The target is an archaeal PRC-barrel domain-containing protein, or possibly one domain of it.

Target sequence: MVKLILARQLAGRKLITNDGEEIGRLVDILINEKNGKLETLVVEPNPDNLTMRKMKKEEGLVYIPYTAILAASDYVIVDKKSFM

Starting nanobody, numbered sequentially along the chain: QVQLQESGGGLVQAGGSLTLSCAVSGLTSSIESNGWFRQAPGKEREFVAAIRVSDGRTYYTDSVKGRFTISRDNAKNTVFLQMNSLKPEDTAVYYCAASFVSGEKWLRDSGIYYYWGQGTQVTVSS

Folding the sequences together gives this model.
């Protein structure tokens, strides 16, 4: 059974890569307003994570493709290869 | 989608043994770890054991070390929990779980496991 979770309920959850790096926390999810599809994760980066230090930031935030998500539950699990 | 189905639970006398199996099916290529958790009546679900798919390393809660063995048959996508020297306090519903995370510090945390089986009852009588 597919579990539906509101995007608002995911806000604040930690993002963890598949290899176990704690890269930050989810701030928001952006949608494509023309088709309603989830498009981009807005992430407050973990300043201690080396990968996130190298990522381009806009107003202190990092933008990762929504398609990087492998799973979203207590944690948001992302595929590291999808955004590095 | 990944689906997990446990089997092998039942009633056993203290000191006995059981082997639990967990058949893992579906799109399994991104699964990095498997785990066993258990929940006794009136208690929170607790970590029992985990195995990392890439290298076969295993992890156990202290109360089962030396008595339980987790293993994985990669060809069949099946995870096992061999339970020896069973005690009444091992009585619980046992759940297998699968995760996309391989990092050791997370494997005891139920929150990183996205897929869960429906559970199999293990009852250890005195």
């Amino acid at each position: 059974m597919v579990k539906l979770i509101l995007a608002r309920q995911l806000a604040g959850r930690k993002l963890i890569t598949n290899d176990g790096e704690e890269i930050g926390r989810l701030v928001d999810i952006l949608i494509n307003e023309k088709n309603g599809k989830l498009e981009t994760l807005v992430v407050e980066p973990n300043p201690d994570n080396l990968t996130m230090r190298k990522m381009k930031k806009e107003e202190g935030l990092v933008y990762i493709p929504y398609t990087a998500i492998l799973a979203a539950s207590d944690y948001v699990i992302v595929d590291k290869k999808s955004f590095m | 989608q990944v689906q997990l189905q446990e089997s092998g639970g039942g009633l056993v006398q203290a000191g006995g043994s059981l082997t639990l199996s967990c058949a893992v099916s579906g799109l399994t290529s991104s699964i990095e770890s498997n785990g066993w958790f258990r929940q006794a009546p009136g208690k929170e679900r607790e970590f029992v054991a985990a195995i990392r798919v890439s290298d076969g390393r295993t992890y156990y809660t202290d109360s089962v070390k030396g008595r339980f063995t987790i293993s994985r048959d990669n060809a069949k996508n099946t995870v096992f929990l061999q339970m020896n020297s069973l005690k009444p306090e091992d009585t619980a519903v046992y759940y297998c779980a699968a995760s996309f995370v391989s990092g050791e510090k997370w494997l005891r945390d139920s929150g990183i496991y996205y897929y869960w089986g429906q559970g199999t009852q293990v009852t250890v009588s005195s």

Every structure and outcome here was computed by a model, and none was measured in the laboratory.

## Mutant 1

The first swaps were S102->Q and G103->A, in the nanobody's CDR3 loop. S102 had hydrogen-bonded to the backbone of target N18, while G103 grazed target N18, D19 and G20. The mutant underperformed the starting design in silico. The model could not place it reliably, so no new contacts explained the loss.

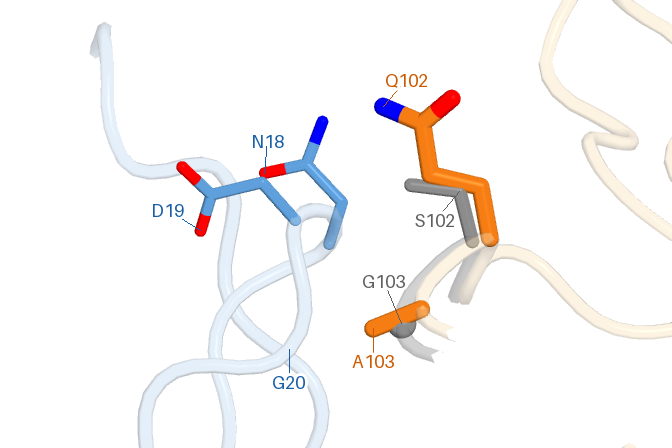
S102->Q and G103->A beside target N18, D19 and G20, with old side chains gray, new ones orange and target residues blue. Throughout, dashed lines are the polar contacts of just the one model drawn; a bond that most other predictions lack is treated as absent in the text.

## Mutant 2

Next came F100->L, G103->R, G111->Y and Y114->W, again on the starting design. F100 had rested against target L70 and A71, and Y114 against A71, while both glycines made only glancing contact. The combination was predicted to be strongly deleterious. No dependable binding arrangement emerged, and no single swap could be blamed.

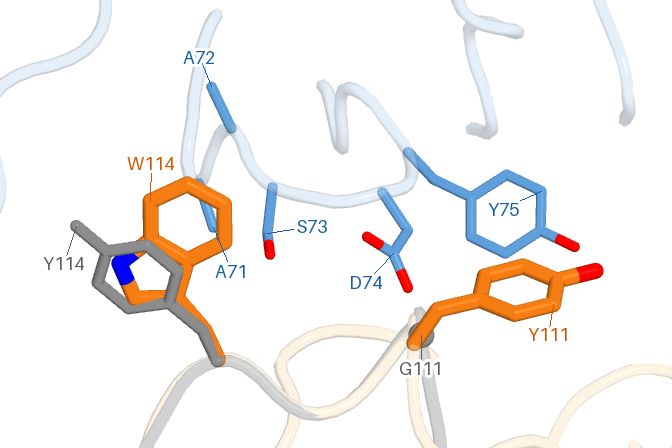
Y114->W and G111->Y, overlaid on the earlier complex, with target A71, A72, S73, D74 and Y75.

## Mutant 3

This mutant combined G103->A, D109->M, G111->N and I112->V. The glycines had only brushed the target, but D109 and I112 leaned on target Y75, with D109 also hydrogen-bonding to it. By the model, binding became far less likely. Placement was uncertain, though disturbing the residues around target Y75 may have contributed.

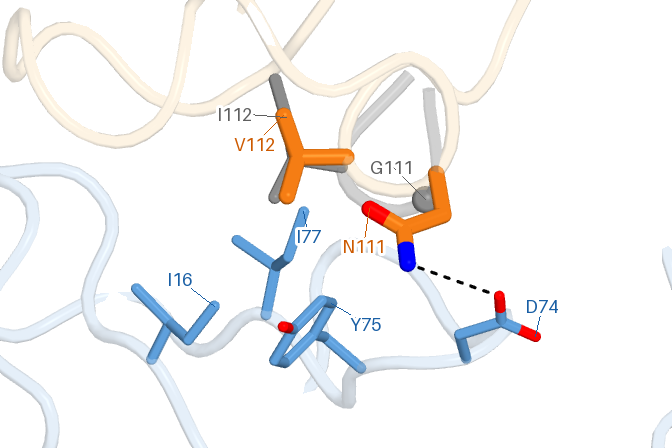
G111->N and I112->V near target I16, D74, Y75 and I77.

## Mutant 4

The swaps here were F100->H, V101->Y, S102->G and W106->Y. F100 had touched target L70 and A71, V101 target I77, and S102 the target's N18 backbone. W106 had covered target I16, G20, E22 and Y75, hydrogen-bonding to the G20 backbone. The mutant outperformed the start in silico and became the running best.

Y106 now hydrogen-bonded to target K14 and E22 while lying against I16, E22 and Y75. Y101 met target I16 and G20, H100 stayed on target L70, and G102 kept the backbone bond to target N18. Elsewhere, binder K105 gained a salt bridge to target E22, and I112 reached target I77. Tyrosine plausibly suited this patch, offering a ring for nonpolar surface and a hydroxyl for nearby charges, but the swaps shared the credit.

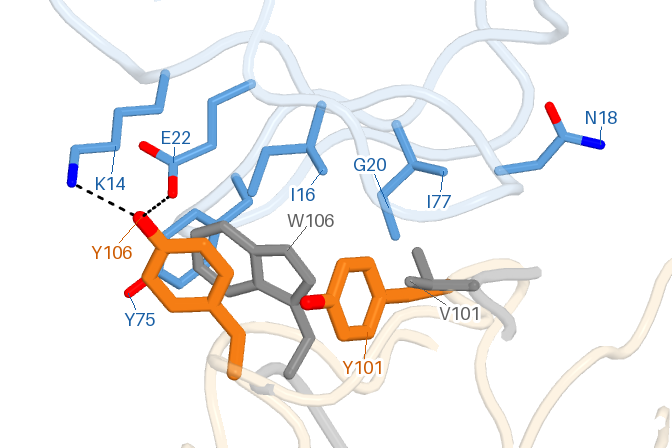
W106->Y and V101->Y among target K14, I16, G20, E22, Y75 and I77.

## Mutant 5

Onto that design went Y106->L, G111->D, I112->M and Y115->F. Y106 had bonded to target K14 and E22, and the G111 backbone to target S73. I112 had sat on target Y75 and I77, while Y115 skimmed target L70. These swaps were expected to reduce affinity sharply. The model settled on no clear complex. Losing tyrosine's hydrogen bonds, or adding an acid near target D74, might have mattered.

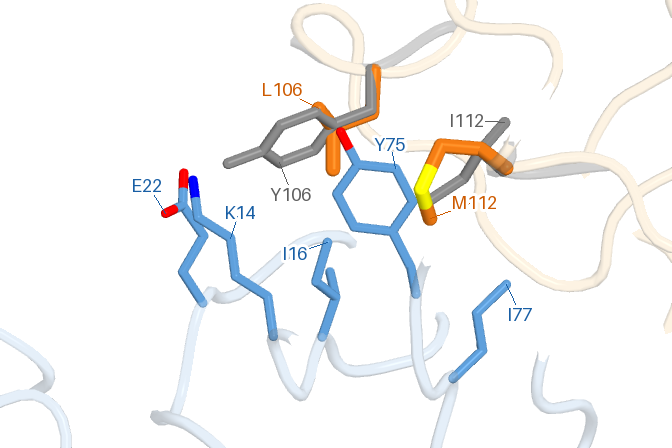
Y106->L and I112->M, superimposed on the earlier complex, with target K14, I16, E22, Y75 and I77.

## Mutant 6

Y101->F, G103->L, Y106->L and I112->V were tried together. Both tyrosines had contacted target I16, G103 had grazed the target's N18 loop, and I112 had touched target Y75 and I77. In silico, the mutant fell far below the running best. Its position on the target was unresolved, leaving the cause open.

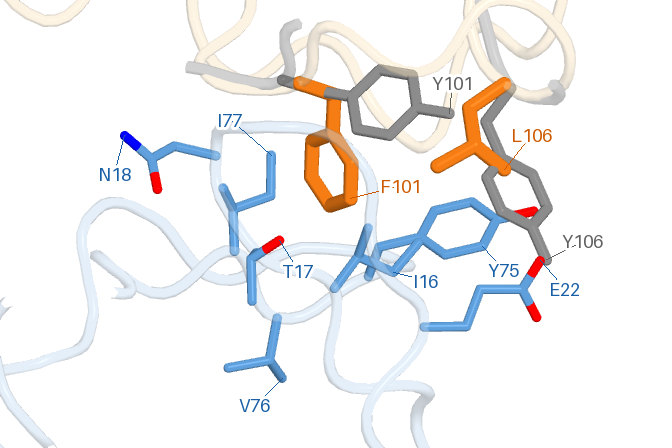
Y101->F and Y106->L, overlaid on the earlier complex, near target I16, N18, E22, Y75 and I77.

## Mutant 7

T28->I lay in CDR1 and R57->S in CDR2, and neither old residue had touched the target consistently. The pair was predicted to be strongly beneficial, and both swaps entered the running best. Neither new residue made lasting contact either, so the interface did not explain the gain. An indirect effect on loop shape was one possibility.

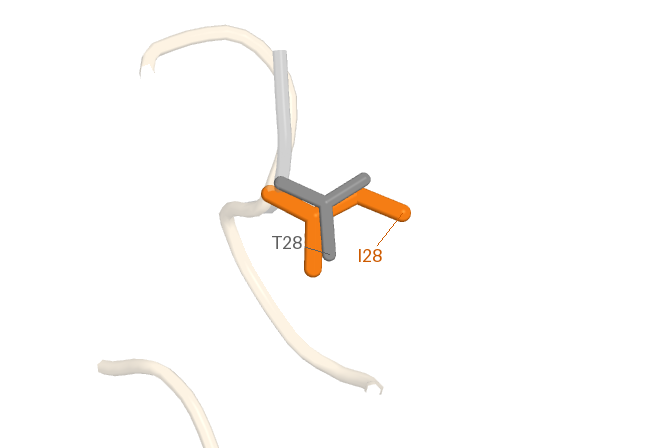
T28->I, with no target residue near enough to be drawn.

## Mutant 8

Back in CDR3, the swaps were I112->S and Y114->F. I112 had nestled against target Y75 and I77, and Y114 against target A71 and A72. The model judged this mutant much less likely to bind. It gave no trustworthy arrangement, but a small polar serine would probably cover that hydrophobic surface poorly.

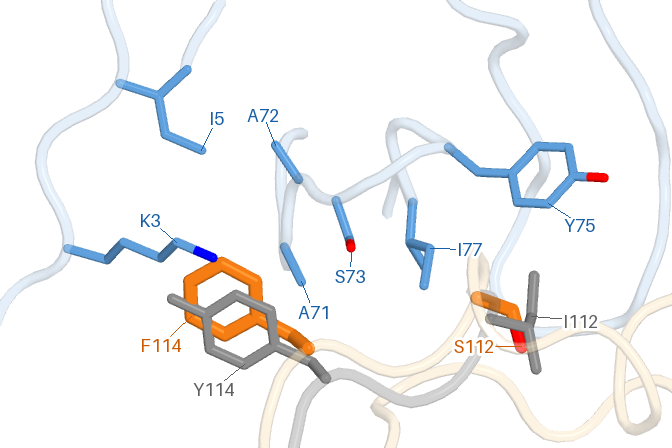
Y114->F and I112->S beside target A71, A72, S73, Y75 and I77.

## Mutant 9

Y106->F was paired with D109->N. Y106 had hydrogen-bonded to target K14 and E22, and D109 to target Y75. A large drop in affinity was expected. The new contacts could not be read with confidence. Since both swaps roughly preserved shape, altered hydrogen bonding or charge seemed the likelier cause.

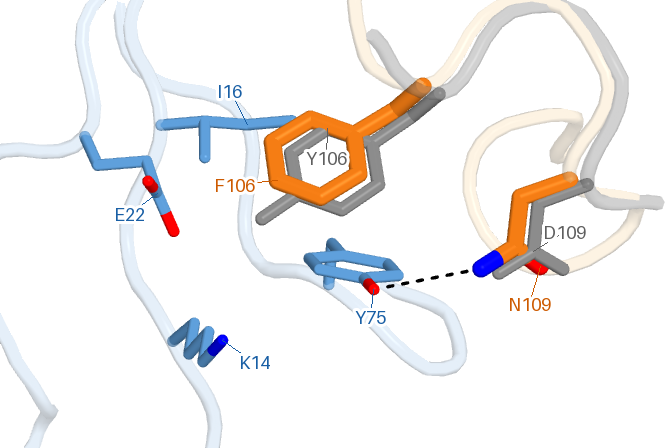
Y106->F and D109->N with target K14, I16, E22 and Y75.

## Mutant 10

Y106->F appeared again, now with Y114->F. Y106 had bonded to target K14 and E22, while Y114 lay on target A71 and A72. This mutant underperformed the running best in silico. Both phenylalanines preserved the packing, but the hydrogen bonds from position 106 vanished, and binder D109 sat near the similarly charged target D74. That suggested a role for the Y106 hydroxyl, although its removal was never tested alone.

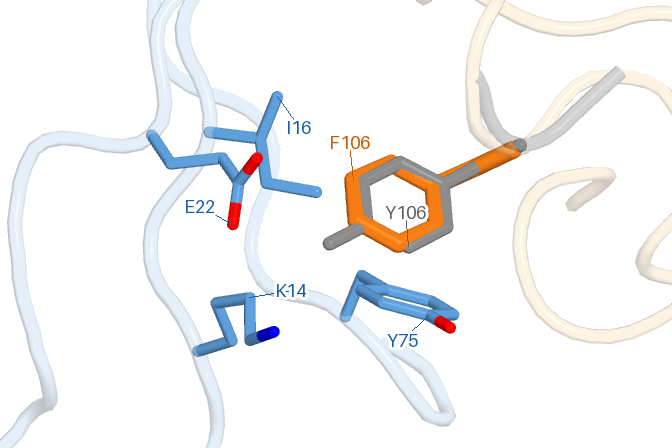
Y106->F facing target K14, I16, E22 and Y75.

## Mutant 11

The next set was S99->D, G103->S, G111->P and I112->V. S99 had just reached target I77, and the glycines had made faint contact, whereas I112 pressed on target Y75 and I77. The prediction was strongly deleterious. No reliable complex formed in the model, so strain from proline or weaker packing by valine remained guesses.

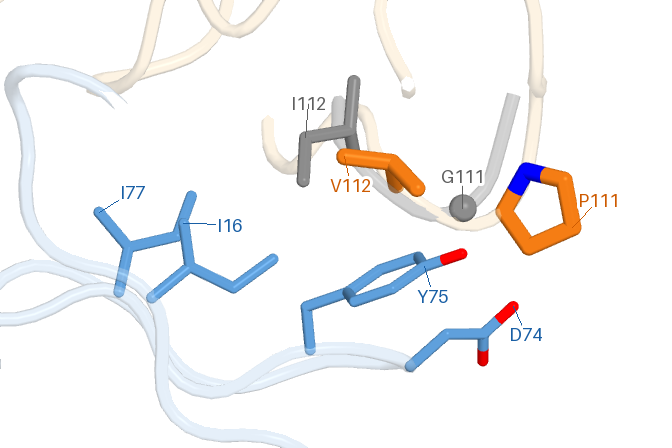
I112->V and G111->P, laid over the earlier complex, with target I16, D74, Y75 and I77.

## Mutant 12

Here G102->R accompanied Y106->F. G102 had bonded backbone to backbone with target N18, and Y106 had bonded to target K14 and E22. Binding was far less likely, by the model. R102 kept the backbone bond and touched target D19, while F106 retained its packing without the hydrogen bonds. The missing hydroxyl was again a suspect, and arginine may have added its own cost.

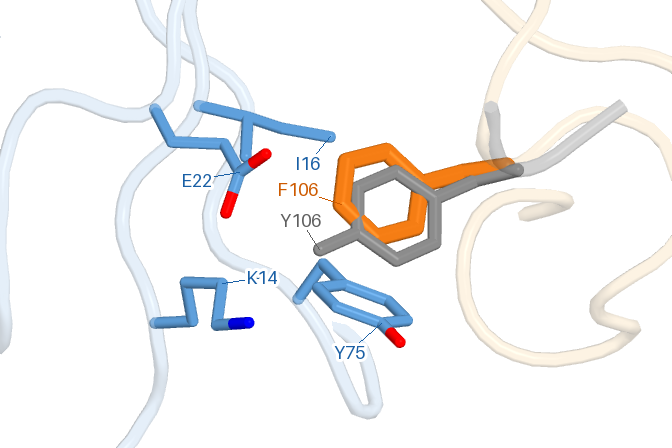
Y106->F alongside target K14, I16, E22 and Y75.

## Mutant 13

D109->T and Y114->L replaced, respectively, a hydrogen-bond partner of target Y75 and a ring resting on target A71 and A72. The mutant underperformed by a wide margin in silico. Its binding geometry was uncertain, though threonine may have been unable to reproduce aspartate's bond.

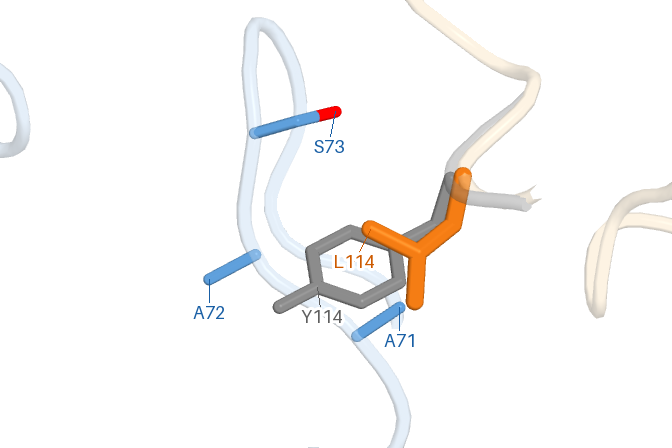
Y114->L near target A71, A72 and S73.

## Mutant 14

G111->L came with Y114->N. G111 had only skimmed target S73, D74 and Y75, while Y114 contacted target A71 and A72. The swaps were expected to enhance affinity, and this became the running best. L111 now lay against target D74 and Y75, and N114 kept contact with target A71. Leucine plausibly filled space that glycine had left empty, though neither swap was isolated. Earlier losses involving position 111 had used tyrosine, asparagine, aspartate or proline, always alongside other swaps.

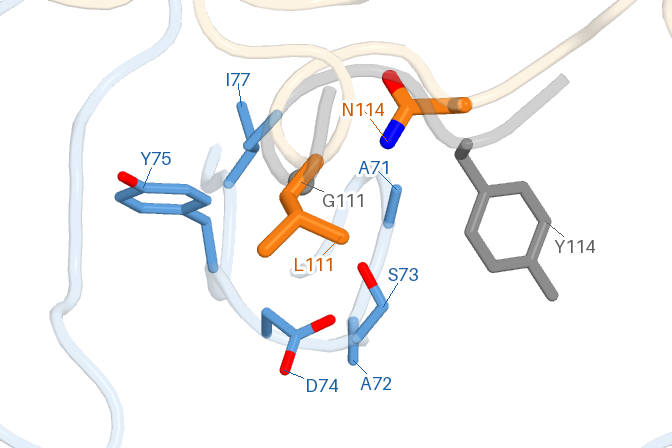
G111->L and Y114->N with target A71, A72, S73, D74, Y75 and I77.

## Mutant 15

On that background, the swaps were H100->R and G102->P. H100 had rested on target L70 and I77, and G102 had bonded to the target's N18 backbone. The pair was predicted to be highly deleterious. The model offered no firm placement. Proline, rigid and lacking an amide hydrogen, might have upset the backbone pairing, and arginine might have suited the nonpolar patch poorly.

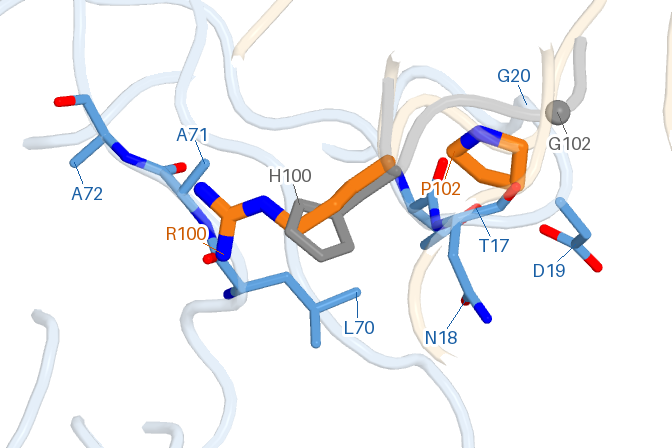
H100->R and G102->P, overlaid on the earlier complex, near target N18, D19, G20, L70 and A71.

## Mutant 16

I112->P was combined with Y115->W. I112 had lain across target Y75 and I77, while Y115 scarcely reached target L70. Expected affinity fell steeply. No convincing complex emerged, but proline could have bent the loop and sacrificed isoleucine's packing.

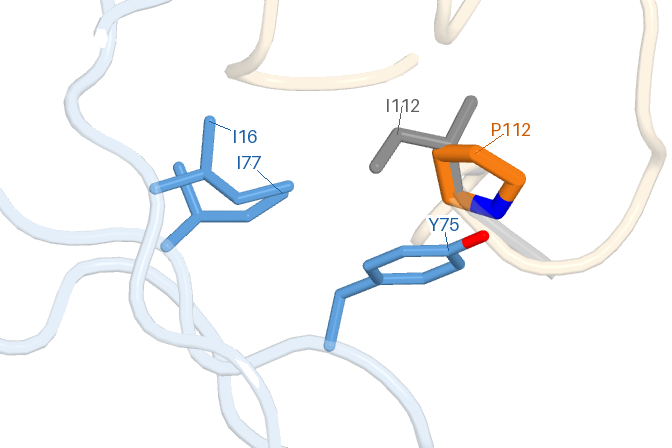
I112->P, superimposed on the earlier complex, with target I16, Y75 and I77.

## What the predictions favored

Mutant 14 was the overall best, far outperforming the start in silico, with a confidently modelled interface. It carried T28->I, R57->S, F100->H, V101->Y, S102->G, W106->Y, G111->L and Y114->N.

Final sequence: QVQLQESGGGLVQAGGSLTLSCAVSGLISSIESNGWFRQAPGKEREFVAAIRVSDGSTYYTDSVKGRFTISRDNAKNTVFLQMNSLKPEDTAVYYCAASHYGGEKYLRDSLIYNYWGQGTQVTVSS

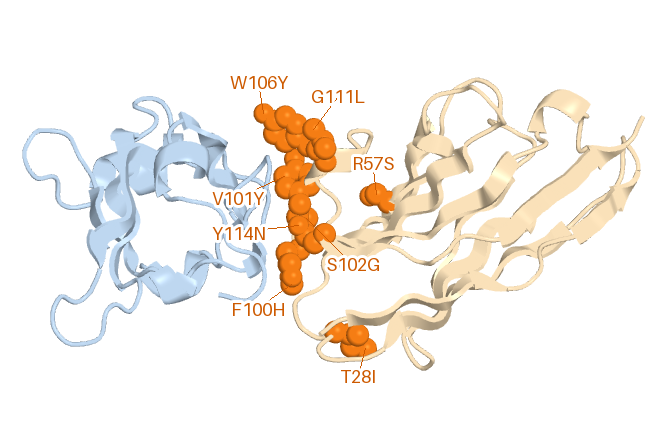
The whole final complex, with the target pale blue, the binder pale orange and side chains that differ from the start as orange spheres.

CDR3 carried the predicted interface. The model favored tyrosine at binder position 106, with its ring against target I16 and Y75 and its hydroxyl reaching target K14 and E22, beside a positive K105 paired with E22. Around target Y75, it favored a hydrogen-bonding aspartate at 109 and aliphatic side chains at 111 and 112. The best design also set rings at 100, on target L70 and I77, and at 101, on target I16 and G20. Glycine at 102 sufficed for backbone pairing with target N18, and position 114 did not need a ring. Swaps away from the interface, at 28 and 57, jointly helped for unexplained reasons.

The predictions disfavored mutants that removed the hydroxyl at 106, replaced binder G103, D109 or I112, or put proline or arginine into this stretch of CDR3. Those swaps always came with others, so each warning remained an inference.